# Side-chain changes in a minibinder against a BLUF domain protein

The target is a BLUF domain-containing protein from Comamonas odontotermitis. Its binding site spans a helix running from I20 to R31, strand residues including F45 and M96 to Y98, the neighboring loops, and the end of the chain at D131 to L133.

Target sequence: MLPPLHCLLYTSQIAPDLDIHQVGQIVKQARELNAIQGITGMLVFDGERFAQYVEGPAEAISPLATKLAVDARHRHFNPLLKQQLAGERRFASWAMGYSDSDMDALDIEALSSMESGRALEYFCTATTAIDSL

The starting binder, a 93-residue helical design: MEFFKYFREFFEAKYNEIDFIDKYPSKDSIERLEKIKDELKSADSELKRIVREEIEEHGEKKEYYLRRFDELDLLFFGVLYRAMYLLKKRRAQ

Computed backbone of the complex, before any changes:
């Protein structure tokens, strides 16, 4: 019997002293570790906030959630959803994206106050168009 | 090949321009940062197009091109983050 997949959706505020090298390290570390641990999903930033959805084995998702809750690179960690994944993965890999006000893209501020089921569908729909290699 | 150096230098130059605007703000700062943000997005799109073409033409070098792209992608996101952060900060004032 294969272990069930779990998922986590959260928003947070980017730490005000975060520089470009720290953003690069977040992306690099996430790509490397998530590939090894079978975590897929997407991290999005809008210049003030992060929003991230991740999915994978429970033994990978639970420790990640704990690490994110105390990560100094952001503040006000706001978990919107953490549960067993119903159905198949929504993402083929883990990627990073951005949300810009001049595009019809993810509104992270609005997301942060949504009910969890609605938040998940909004996130997945809004991130469909983000181009990644 | 040559294009990796070109884009690295482009992103670094945009970072330096952003840093200058942050240190010496003016009435045009928002407009200049918006332009830089648009230039960064355009450069990223062009870089992705070129990398895809190189992989298609030189499939045996796919892993090399993706690795070099990842290095630039880290730099791109960092520089873009900085531009977006400053735009949000100044518009809130």
């Amino acid at each position: 019997m294969l272990p069930p997949l779990h998922c986590l959706l959260y928003t947070s505020q980017i730490a005000p002293d975060l520089d470009i090298h720290q953003v690069g390290q977040i992306v690099k570390q996430a790509r490397e570790l998530n590939a090894i641990q079978g975590i897929t999903g997407m991290l999005v930033f809008d210049g003030e906030r992060f929003a991230q959805y991740v999915e994978g084995p429970a033994e990978a998702i639970s420790p990640l959630a704990t690490k994110l809750a105390v990560d100094a690179r952001h503040r006000h960690f706001n978990p919107l959803l953490k549960q067993q994944l119903a159905g198949e993965r929504r993402f083929a890999s883990w990627a990073m994206g951005y949300s810009d006000s001049d595009m019809d893209a993810l509104d992270i501020e609005a997301l942060s106050s949504m009910e969890s089921g609605r938040a998940l569908e909004y996130f997945c729909t809004a991130t469909t168009a983000i181009d990644s290699l | 090949m040559e294009f990796f150096k070109y884009f690295r230098e482009f992103f670094e130059a945009k970072y330096n321009e952003i840093d200058f605007i942050d240190k010496y703000p003016s009435k045009d700062s928002i407009e200049r940062l918006e332009k830089i943000k648009d230039e960064l997005k355009s450069a990223d799109s062009e870089l992705k197009r070129i990398v895809r073409e190189e992989i298609e033409e030189h499939g045996e070098k796919k892993e090399y091109y993706l690795r070099r792209f990842d290095e630039l992608d880290l730099l791109f996101f960092g520089v873009l983050y900085r531009a977006m952060y400053l735009l949000k900060k100044r518009r809130a004032q």

All structures and binding outcomes here come from computational prediction, and none has been measured. Each step alters the baseline, meaning the best design so far, and is compared with it.

## The strand face and the target's tail

Step 1 pairs L80F with K88H on binder helix 3. L80 rests on the target's F45 and Y98, and K88 on its D46 and E48. The variant's predicted affinity sinks below the baseline. F80 keeps only Y98, while H88 touches G47 and hydrogen-bonds to the D46 backbone. Losing the F45 packing or moving a positive charge off an acidic loop could each be responsible.

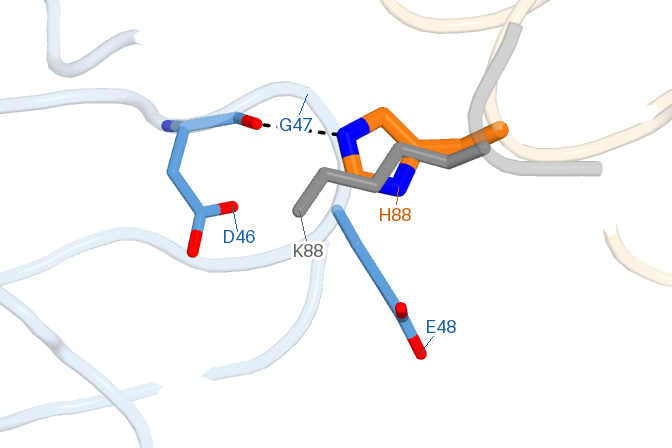
K88H beside target D46, G47 and E48, with the old side chain gray, the new one orange and target residues blue. In every panel, a dashed line is a polar contact in that particular model; a bond that most other predictions lack is treated as absent in the text.

Step 2 is R52E, on helix 2. R52 forms a salt bridge with target D131 and lies against L133. Swapping in glutamate is expected to leave a weaker binder. E52 finds no lasting partner, and the binder's K48 loses its hydrogen bond to the D131 backbone. The likely problem is an acid facing another acid.

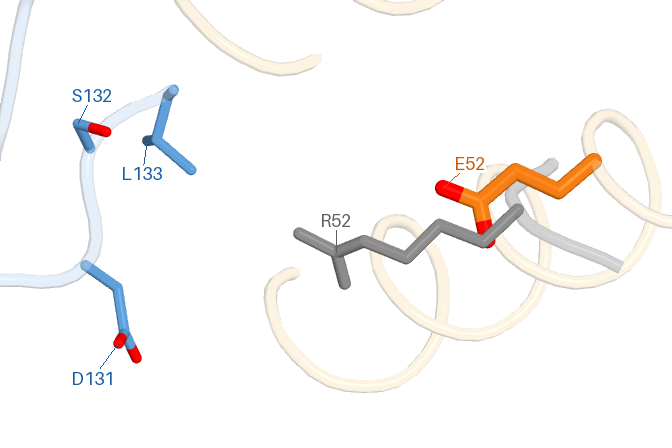
R52E near target D131, S132 and L133.

Step 3 tries L80V alone, replacing the leucine that meets target F45 and Y98. The prediction is reduced binding. V80 only grazes Y98, and the binder's F77 also comes off F45. Thinner coverage of F45 may be the cost in this version of the interface.

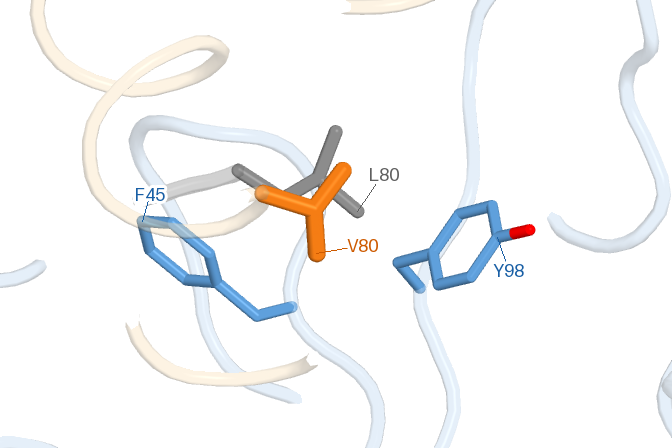
L80V with target F45 and Y98.

Step 4 is M84W, where the methionine lies on target F45 and D46. The computed call is worse. W84 settles against G47 instead, and the binder's K37 stops packing on D100. A rigid indole probably cannot follow this surface as a flexible methionine does.

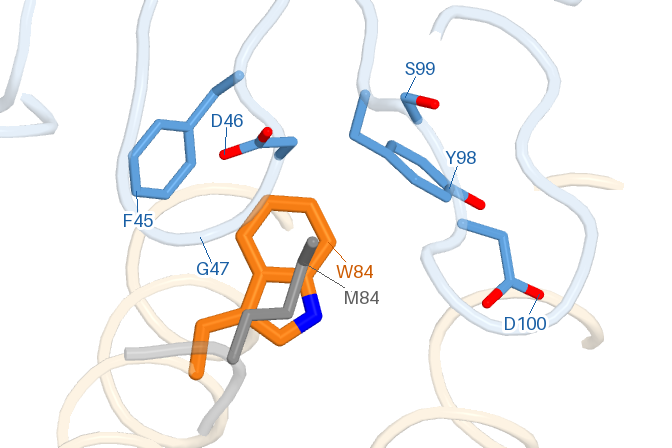
M84W among target F45 to G47 and Y98 to D100.

Step 5 is Y81F. The tyrosine contacts target I14, L18, V23 and F45, and hydrogen-bonds to the L18 backbone. Predicted affinity rises above the baseline, so F81 is carried forward. The ring now sits on V23, F45 and G97, and the binder's Y85 picks up I14. Without a hydroxyl tying it to the loop, the ring may be freer to settle onto the nonpolar strand face.

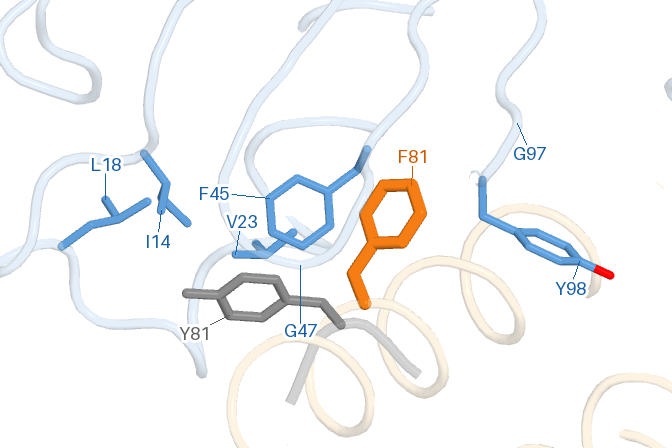
Y81F among target I14, L18, V23, F45, G97 and Y98.

Step 6 combines K37Y and M84Y. K37 makes a salt bridge with target D100, and M84 now spans D46, G47, Y98 and D100. Together the swaps give a much weaker binder in the prediction. The binder shifts on the target, Y37 holds D100 by a neutral hydrogen bond, and Y84 makes no stable contact. Another poorly fitting ring at 84 would echo step 4, but the lost charge pair could matter as much.

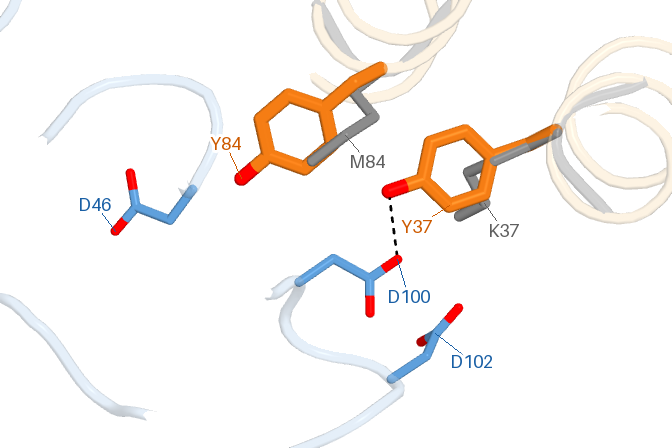
M84Y and K37Y near target D46, D100 and D102, with the old binder overlaid on the new pose.

## Around the target's L133, D100 and R31

Step 7 is L66F, at a leucine that just brushes target L133. The prediction is essentially no change in binding, and L66 stays. F66 does pack against L133, but the binder's V51 and F69 are already there, so more cover may add little.

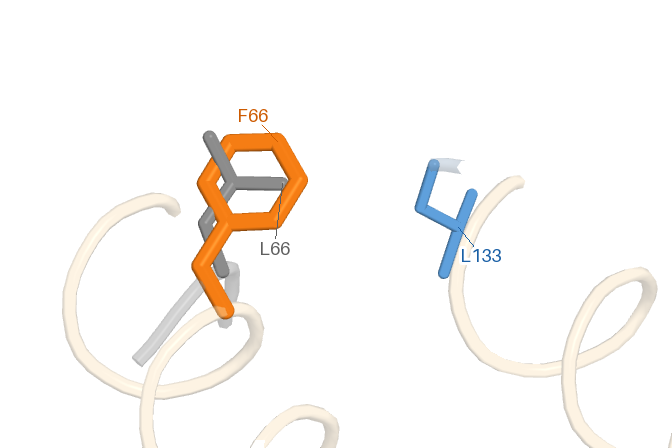
L66F next to target L133.

Step 8, F69Q, replaces a ring that leans on target L133. Here the computed call is worse. Q69 has no consistent contact, the binder repositions, and its K48 lets go of both the D131 backbone and L133. A polar amide is probably a poor substitute for a broad hydrophobic face against leucine.

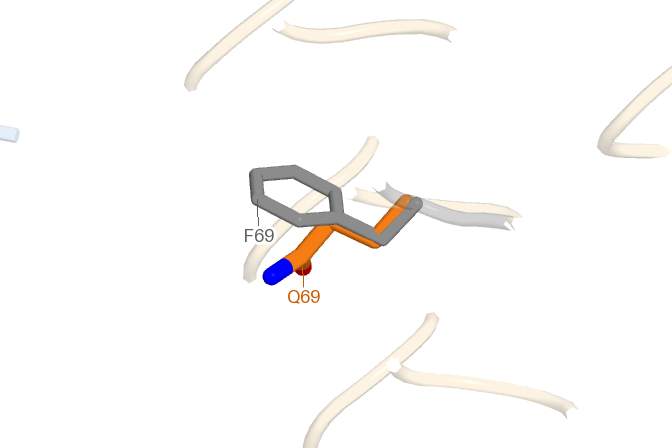
F69Q with the old binder overlaid on the new pose and no target residue near enough to draw.

Step 9 brings in K41F and D70Y. K41 lies along target Y98 and pairs with D100, while D70 pairs with R31. Predicted affinity falls below the baseline. F41 still touches Y98 and D100, and Y70 packs on R31 and hydrogen-bonds to the L133 backbone. Both salt bridges are gone, which may outweigh the aromatic packing, though this step cannot apportion the loss.

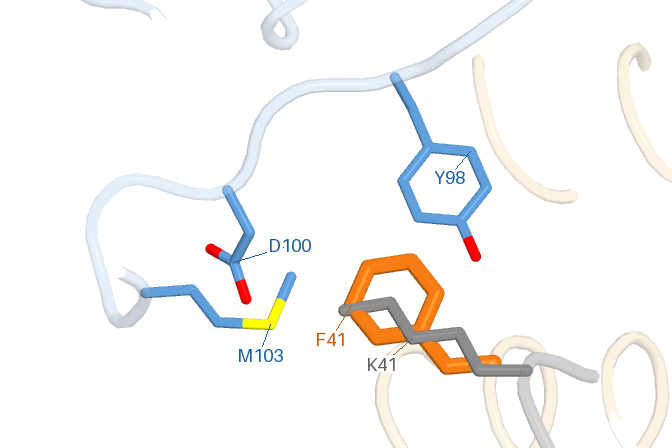
K41F with target Y98, D100 and M103.

## Between the target's helix and strands

Step 10 is F77T. The phenylalanine covers target M96 and G97 in the middle of the site. Swapping in threonine is predicted to weaken binding greatly. T77 scarcely reaches V27, and the binder's L74 and Y85 lose R31 and F45 respectively. Glycine has no side chain to offer, so a short residue opposite G97 probably leaves a gap.

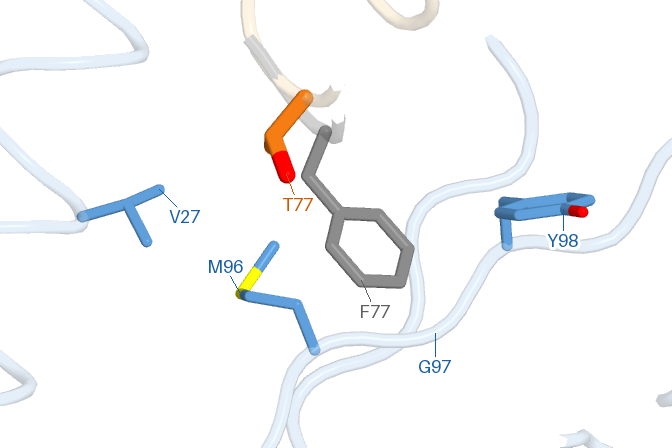
F77T facing target V27, M96, G97 and Y98.

Step 11 is D70S, at the aspartate that packs and forms a salt bridge with target R31. Predicted binding stays about the same, so D70 remains. S70 hydrogen-bonds to R31 through both side chain and backbone, which apparently makes up for the charge. That hints, without proving it, that step 9 suffered from K41F or from tyrosine's bulk.

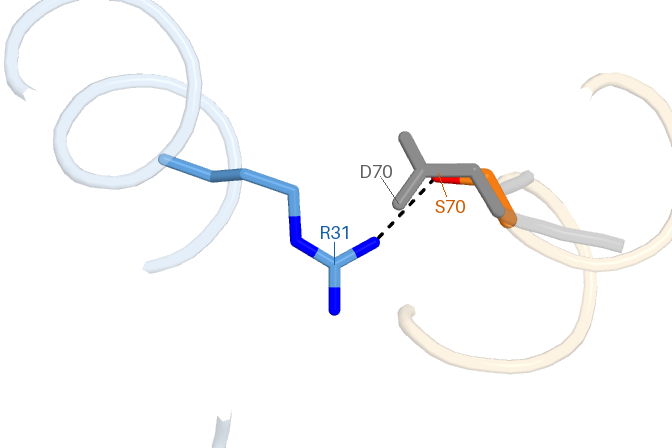
D70S beside target R31.

Step 12, F69L, returns to the ring on target L133. The computed call is far worse. L69 makes no sustained contact, and the binder's K48 and R52 lose their hydrogen bond and salt bridge to D131. Hydrophobicity alone seems insufficient, and the ring's reach may be what holds the tail in place. The contacts don't explain why leucine fares worse than glutamine.

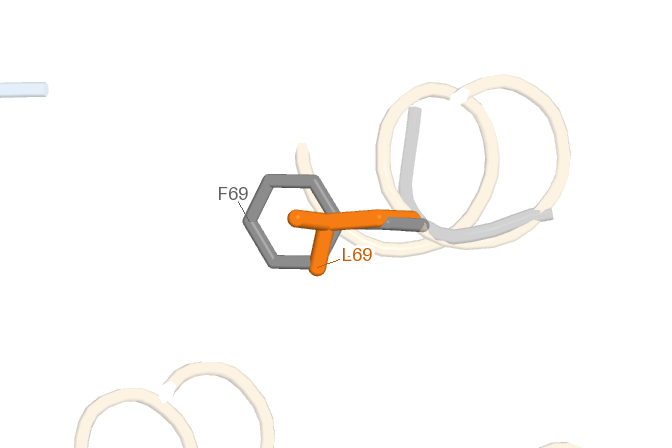
F69L with the old binder overlaid on the new pose and no target residue within drawing range.

Step 13 is F77H, again at the ring over target M96 and G97. Predicted affinity climbs above the baseline, and H77 is kept. It packs against V27, M96 and Y98 and forms hydrogen bonds with Y98. Histidine plausibly supplies the flat bulk that threonine lacks, plus polar atoms that can pair with the strand.

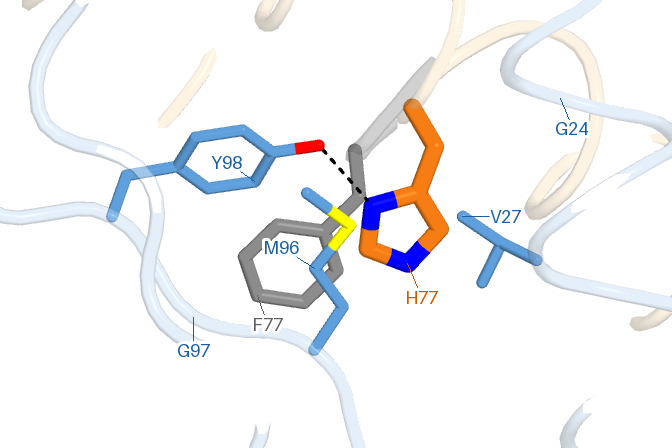
H77 replacing F77 among target G24, V27, M96, G97 and Y98.

Step 14 is L80G. In this baseline, the leucine's only partner is target Y98. Swapping in glycine is expected to leave a roughly equal binder, and L80 stays. G80 hardly meets Y98, but the binder's F76 takes up contact with it. Unlike in step 3, the leucine has no F45 contact to lose, which may be why it is now dispensable.

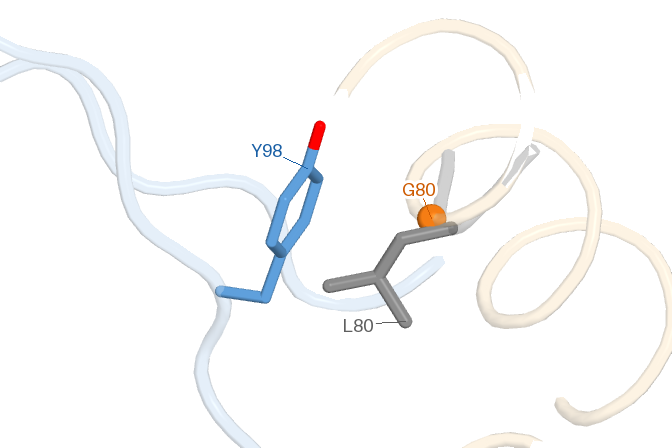
L80G next to target Y98.

## Along the target's helix

Step 15 joins I18V on helix 1 with G78V on helix 3. I18 has no regular target contact, and G78 only skims target G24. The prediction is enhanced binding, and both changes enter the baseline. V78 packs on G24 and K28, while V18 lightly touches I20 and the binder's D22 gains contact with I20. Valine may be filling the space over G24, though this pair alone cannot assign credit.

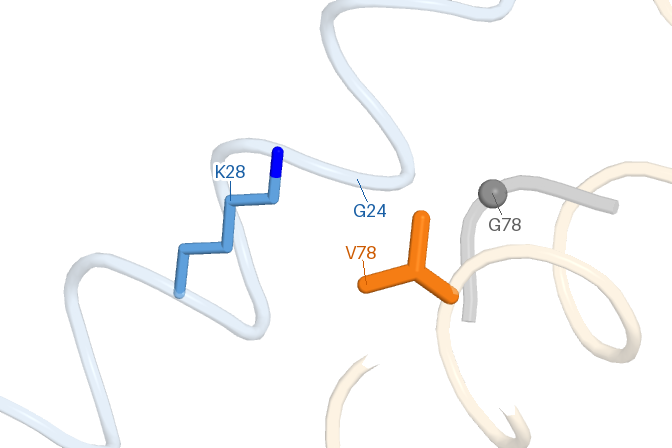
G78V against target G24 and K28.

Step 16 is V78A, trimming the valine that rests on target G24 and K28. The computed call is worse, so valine stays. A78 makes only glancing contact with V23 and G24, and the binder's Y85 loses its packing on L18. Since V18 is unchanged, this supports a contribution from V78 itself, probably by reaching where a methyl group cannot.

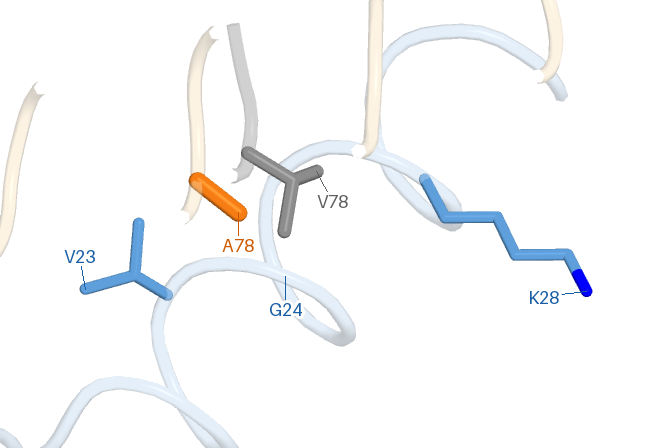
V78A with target V23, G24 and K28.

## The resulting interface

The best design is the one from step 15, carrying I18V, F77H, G78V and Y81F. It is predicted to bind far better than the start, with a confidently modelled interface.

Final sequence: MEFFKYFREFFEAKYNEVDFIDKYPSKDSIERLEKIKDELKSADSELKRIVREEIEEHGEKKEYYLRRFDELDLLFHVVLFRAMYLLKKRRAQ

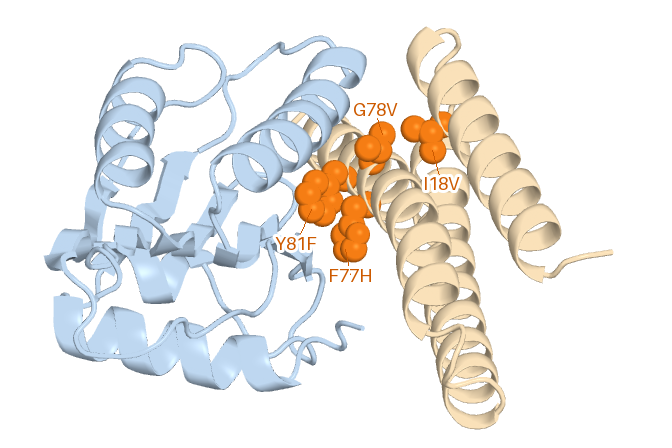
The final complex, with the target pale blue, the binder pale orange and side chains that differ from the start as orange spheres.

The predictions favor a binder whose helix 3 fills the space between the target's helix and strands. Position 77 suits a ring, preferably histidine, which in the final model hydrogen-bonds to the target's M96 backbone. Valine at 78 covers target G24 and K28, and phenylalanine at 81 covers V27, F45 and G97. Beside them, the binder's Y85 engages the loop around L18, and a flexible methionine at 84 follows the surface from F45 to D100.

At the target's tail, the predictions favor phenylalanine at 69 against L133 and arginine at 52 opposite D131. The lysines at 37 and 41 complement D100 and look worth keeping, though neither is tested alone. There is more latitude at 66, at 70 for a small polar residue, and at 80 in the later interface. The changes to avoid are an acid at 52, a bulky aromatic at 84, loss of the ring at 69 or 77, and a smaller side chain at 78.